# A minibinder on a beet DOMON domain

The starting design is a 64-residue minibinder with three helices, set against a DOMON domain-containing protein from Beta vulgaris subsp. vulgaris.

Target: MNEEAKESSVCKDMANGDRASVVIDQGLDNSEESSVNINMLMGTLINSSLGSINILSRHIWSESVVGDFPYIMSTMGAFSLVDPIIGGFKAGVAYVGRNHAGVQCGWLIAFANNSLGAVVYADCGPLSRFNIINWAQIEANLNQASYIAYVSDPMTGTSVYATVSGDASSGSVLTATFNG

Starting binder: KRKTRKESIYNAFKMFVRQWMIYIKVGAKEAIREMLRNYRYVIKALKITPKEREEALKKIKKEM

Modelled complex:
Amino acid sequence: MNEEAKESSVCKDMANGDRASVVIDQGLDNSEESSVNINMLMGTLINSSLGSINILSRHIWSESVVGDFPYIMSTMGAFSLVDPIIGGFKAGVAYVGRNHAGVQCGWLIAFANNSLGAVVYADCGPLSRFNIINWAQIEANLNQASYIAYVSDPMTGTSVYATVSGDASSGSVLTATFNG
Amino acid sequence: KRKTRKESIYNAFKMFVRQWMIYIKVGAKEAIREMLRNYRYVIKALKITPKEREEALKKIKKEM
């Protein structure tokens, strides 16, 4: 298989991916004149912990955001969030698993996507650190965040390295690695 | 400057194609499965019609 054949196959799969549901769309109240801002963030999550990690908590500040996070990942997960109404959004997700010593730990990222750019926040440590996640404080921390985040916890040997690029108008791409 | 619906759909689909190809290249089957699920959410949320999909993908294929 060459690269051109793979690209053609992806486009074909995308064209056919929703074939069965085409029958029902009566989207009558669609203003053909309405401007639609598709503010999308796509993320890749890389799990470098001992085993699989499972979703612990998620928070999406805007009710109009559509999408979801992987519930479990062994090595790598992907997600996308889209906001068809608002010109930017904030969201966060935390995972639970074990570090390489077998200790229960947590990893968290949060991010914001607006017209000026995108930022990312990270945290990690023993699972008890995530018993109560202060999403309001994390939201405030995003106001001081940059396009890159690296945090580590010496007690558990966990770390998170995350980057995000783009903005609300062009779309954003995030990558985060959970080490442990 | 506001984007037209056509431009917005094109941009979103371009992001999907790019990420999808990366996951295929590295053999990340978990990520591909998640990507397909998220693609369906976007189609539903934005009420993207089969015609709009076809037009966006045709344009992307030309640029590849």

Binder helix 1 lies between the target's Met40–Met42 strand and the helix bearing Val10 and Met14. Helix 2 runs from the target's Ser74 loop toward Val82, while helix 3 reaches Met14 and Ala15. All structures and binding outcomes here are computed predictions, not measurements.

Each mutant edits the incumbent, the best binder so far.

## The faces of helices 1 and 2

M35F, N38M and Y39L replace residues resting on the target's Met42, its Phe79 and Ser80, and its Met14, respectively. Is this mutant a predicted improvement in binding?

No, a large regression, with no reliable placement on the target. Losing the hydrogen bond from binder Tyr39 to the Met14 backbone may contribute, but the three edits cannot be separated.

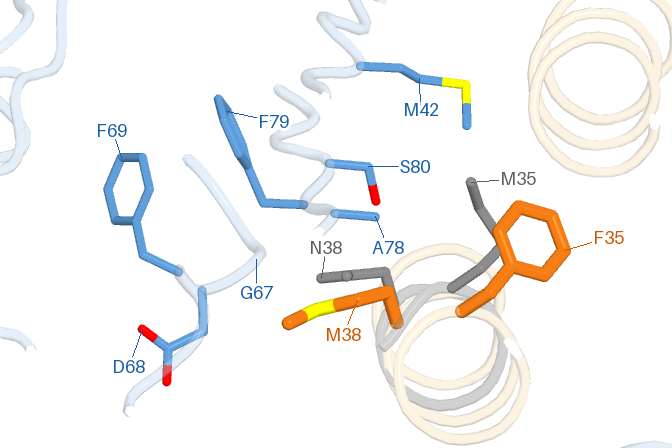
N38M and M35F, overlaid on the earlier pose near target Met42, Phe79 and Ser80, with old side chains gray, new ones orange and target residues blue. These views use one predicted model apiece and draw its polar contacts as dashes; the description keeps to bonds found in a majority of the models.

Binder Phe16 lies on target Met40 and Met42, Glu30 hydrogen-bonds to target Ser74, Thr75 and Met76, and Ile43 grazes target Asp18. True or false: F16L, E30L and I43Y strengthen predicted binding.

False; it gets much weaker, and the pose is uncertain. Leucine cannot reproduce glutamate's hydrogen bonds, a plausible cost alongside the lost aromatic ring.

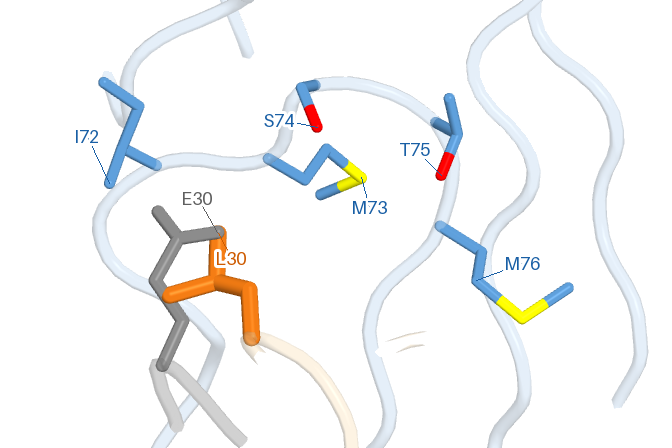
E30L beside target Ser74, Thr75 and Met76.

I24N and E34Y alter the contacts with the target's Lys6 and with its Pro70 and Ala78. Is the mutant modelled as tighter or looser than the incumbent?

Far looser, without a trustworthy pose. Asparagine favors helices less than isoleucine does, and tyrosine may be too bulky here.

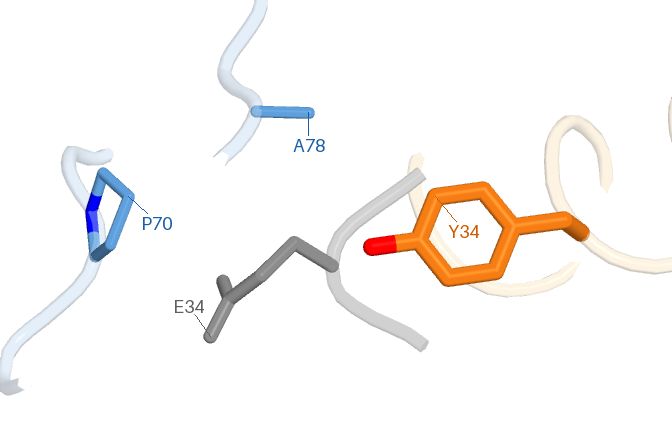
E34Y overlaid on the earlier pose, beside target Pro70 and Ala78.

Binder Gln19 rests on target Met42, Ala31 sits against target Met76, and Arg40 skims target Gly17. Say whether Q19F, A31G and R40E raise predicted binding.

They don't; they lower it sharply, and the complex cannot be modelled with confidence. Glycine may loosen helix 2, though the charge reversal or the new ring could also matter.

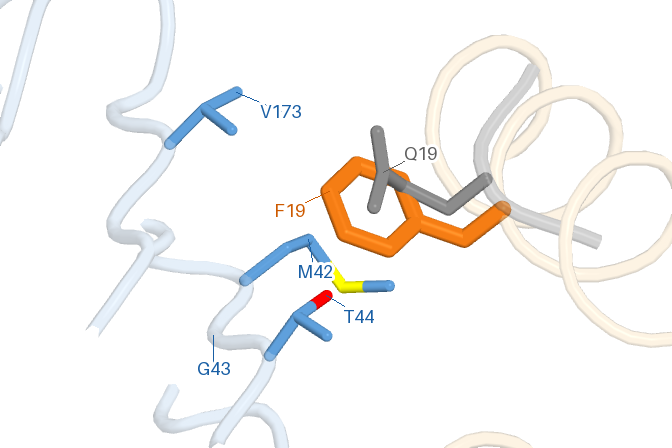
Q19F near target Met42, Thr44 and Val173.

Binder Met15 covers target Met40, Met42 and Gly171; Met21 meets target Glu7 and Val10; Tyr41 lies over target Gly67. True or false: with M15S, M21R and Y41F, the binder is expected to bind less well than the incumbent.

True, far less well, and no dependable pose emerges. Replacing both methionines with polar residues probably sacrifices hydrophobic packing.

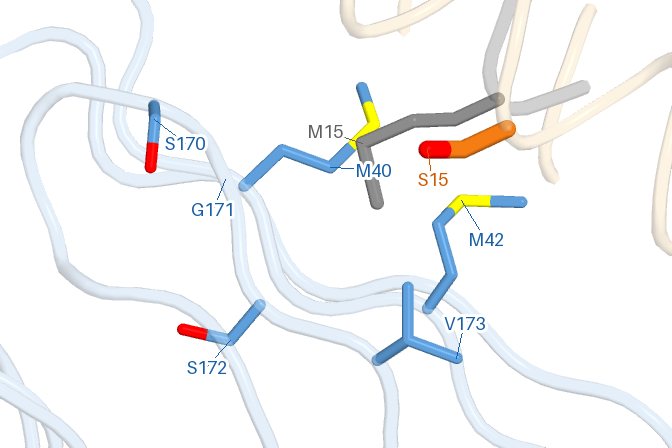
M15S near target Met40, Met42 and Gly171.

E30Y and Y41K change the residue bonded to the target's Ser74 loop and the one over its Gly67. Does predicted binding improve?

No, it falls steeply, leaving the pose unresolved. Both mutants lacking binder Glu30 fare badly, which suggests that its carboxylate matters, although neither isolates it.

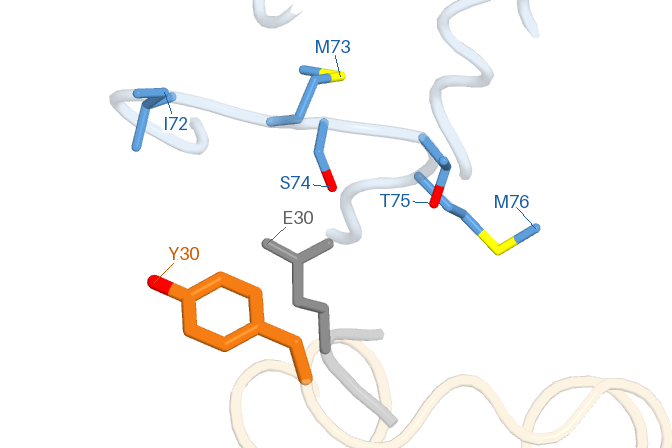
E30Y beside target Met73, Ser74, Thr75 and Met76.

## Position 19 and the loops

Binder Lys1 has no lasting target contact, and Gln19 rests on target Met42. True or false: K1M and Q19F strengthen predicted binding.

True, it improves, and this mutant becomes the incumbent. Binder Phe19 spans target Met42 and Val173, while Met1 stays free. Binder Met35 also gains target Ala78 and Phe79, and Arg37 gains Asp68, though Trp20 loses Asp13. A ring bridging two hydrophobic side chains is the likelier benefit, which casts suspicion on A31G or R40E in the earlier Q19F mutant.

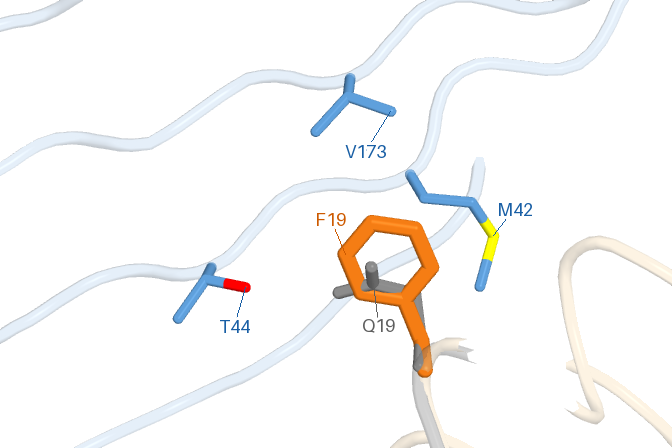
Q19F with target Met42, Thr44 and Val173.

T4G removes a glancing contact with target Ser34, and F19R replaces the ring on target Met42 and Val173. Is predicted binding tighter or looser than the incumbent's?

Much looser. Binder Gly4 makes no stable contact, while Arg19 keeps both partners and adds a hydrogen bond to target Thr44. Elsewhere some contacts appear and others vanish, including binder Lys3's bond to the target's Ser169 backbone. The new bond may not repay putting a charge on a hydrophobic patch.

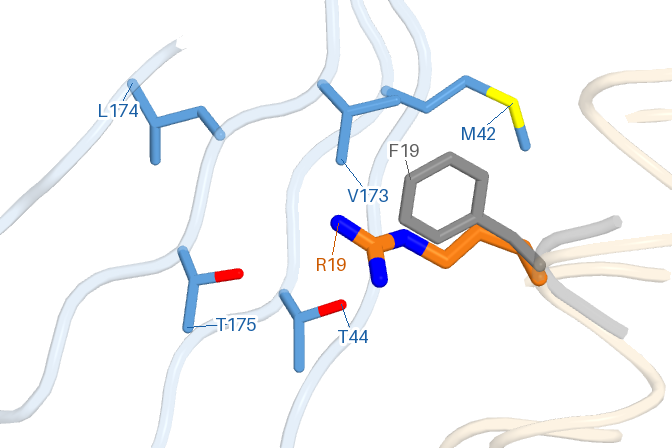
F19R near target Met42, Thr44 and Val173.

Binder Ala28, in a loop, brushes target Met76, and Lys61 brushes target Ser8. Say whether A28P and K61N raise predicted binding.

They don't; it drops heavily, with no credible pose. Such faint contacts do not explain the loss, but proline might distort the turn before helix 2.

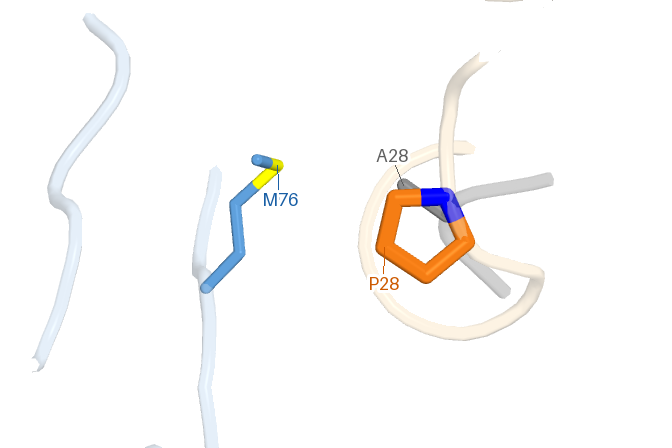
A28P beside target Met76.

F19H, L36S and K61N alter the ring on target Met42 and Val173 and light contacts with target Gly17 and Ser8. True or false: the mutant is expected to bind less well than the incumbent.

True, by a wide margin. Binder His19 keeps both partners, Ser36 makes no lasting contact, and Asn61 reaches target Cys11. The pose shifts: binder Glu34 gains a bond to the target's Ala78 backbone, but Arg37 loses its salt bridge to Asp68. Like arginine, histidine may be too polar at position 19, though the companion edits cloud that inference.

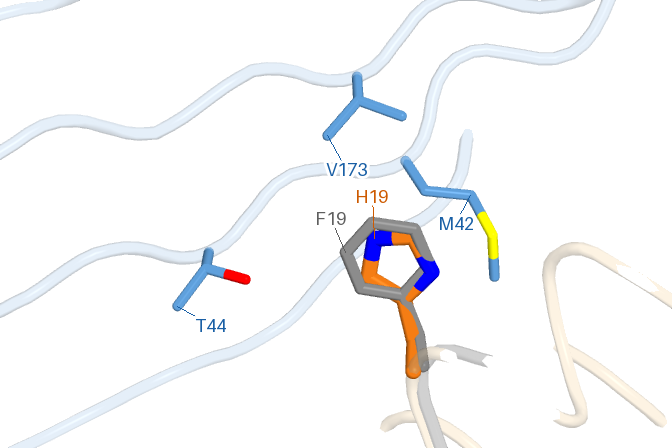
F19H near target Met42, Thr44 and Val173.

## Around the target's strands and helix

Binder Ala31 sits against target Met76, while Lys6 grazes target Asn30 and Arg53 grazes target Met14, Ala15 and Asp18. Are K6Q, A31N and R53I a predicted improvement?

No, a severe regression, and the binder's position is doubtful. Both replacements of Ala31 accompany large losses, so its small, helix-favoring side chain may suit this spot.

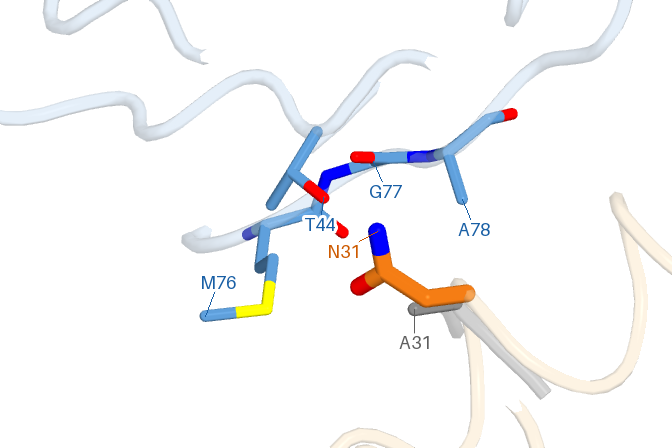
A31N overlaid on the earlier pose, near target Thr44, Met76 and Ala78.

Binder Tyr23 hydrogen-bonds to target Thr44 and lies against Met76 and Ala78; the binder's Met64 meets target Glu7 and Cys11. True or false: Y23F and M64Y strengthen predicted binding.

False; it weakens greatly, and no convincing pose remains. Phenylalanine keeps the ring but lacks the bonding hydroxyl, a likely cost, although M64Y may contribute.

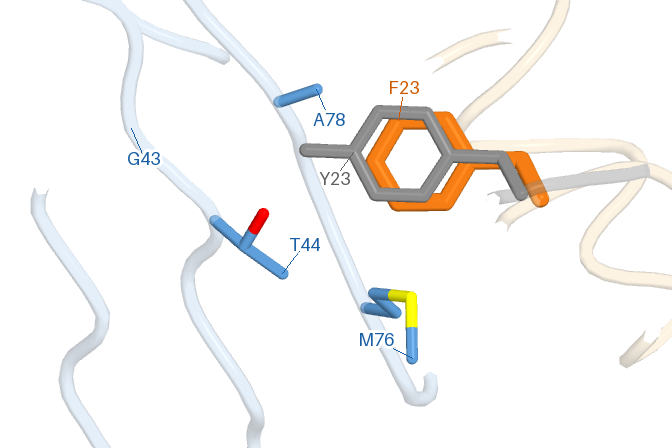
Y23F near target Gly43, Thr44, Met76 and Ala78.

Binder Arg2 leans on target Ser35, whereas Asn11 has no consistent partner. With R2K and N11F, is modelled binding tighter or looser than the incumbent's?

Tighter, and both edits carry forward. Binder Lys2 keeps the Ser35 contact, and Phe11 settles on target Ser170 and Gly171. Glycine leaves backbone exposed for a flat ring to cover, so this added surface probably explains the gain.

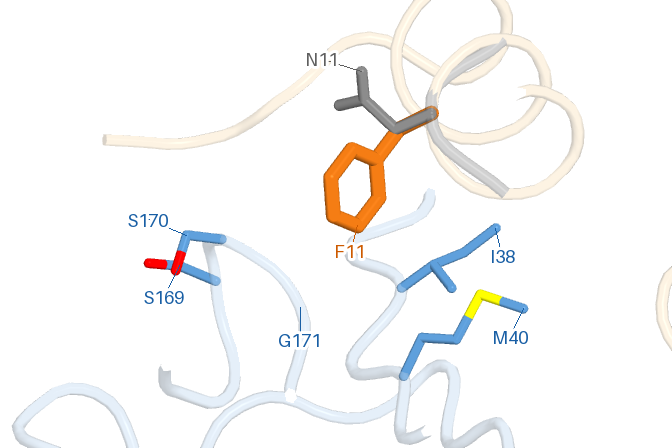
N11F near target Ile38, Met40, Ser170 and Gly171.

Binder Trp20 covers target Val10 and Met14; Met35 contacts target Met42, Ala78 and Phe79; Tyr41 now rests on target Asp68. Say whether W20Y, M35L and Y41L raise predicted binding.

They do, giving a new incumbent. Binder Tyr20 keeps both partners and adds a hydrogen bond to target Asp13. Leu35 makes only light contacts, and Leu41 lies on target Gly67. Binder Phe11 extends to target Ile38 and Met40, and Phe16 takes over target Met14 from Phe13. Tyrosine plausibly suits a hydrophobic patch with an acidic rim, but no edit can claim the gain alone.

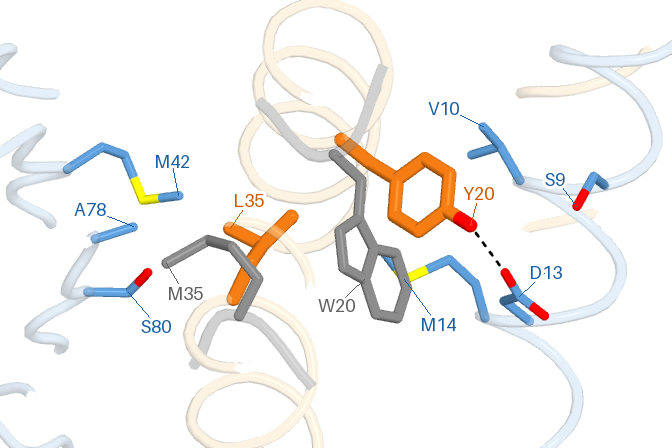
W20Y and M35L near target Val10, Asp13, Met14 and Met42.

Binder Thr4 skims target Val36, Tyr23 hydrogen-bonds to target Gly43 and Thr44, and Tyr39 bonds to the target's Met14 backbone. True or false: with T4I, Y23I and Y39M, predicted binding falls below the incumbent's.

True, far below. Binder Ile4 grazes target Ser169, Ile23 loses steady contact, and Met39 touches target Met14 without the bond. Binder Ser8 also loses target Val36. The missing tyrosine hydroxyls are a likely cause, consistent with the earlier edits at both positions.

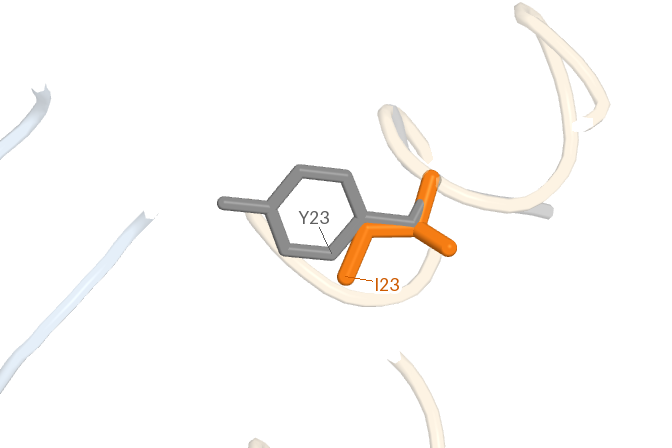
Y23I, with the old binder overlaid on the new pose and no target residue close enough to draw.

## What this target wants

The best design carries K1M, R2K, N11F, Q19F, W20Y, M35L and Y41L. It is predicted to bind far better than the start, with a confidently modelled interface.

Final binder: MKKTRKESIYFAFKMFVRFYMIYIKVGAKEAIRELLRNYRLVIKALKITPKEREEALKKIKKEM

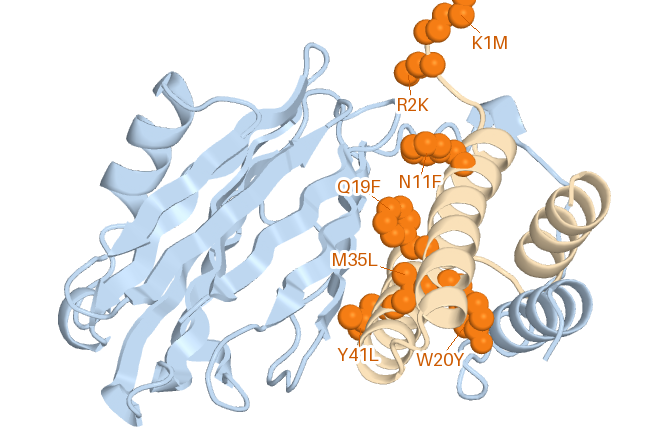
The final complex, with the target pale blue, the binder pale orange and side chains that differ from the start as orange spheres.

The predictions favor a hydrophobic face on binder helix 1, with Phe11, Met15, Phe16 and Phe19 covering the target's Ile38, Met40, Met42, Gly171 and Val173. They also favor precise polar anchors: binder Tyr20 to target Asp13, Tyr23 to Gly43 and Thr44, Glu30 to the Ser74 loop, Arg37 to Asp68, and Tyr39 to the Met14 backbone. Alanine appears to suit binder position 31, and leucine is accommodated at 35 and 41.

They argue against polar replacements at binder positions 15 and 19, removing the hydroxyls at 23 and 39, replacing Glu30, and proline at 28. Because every mutant combines edits, these preferences remain inferences.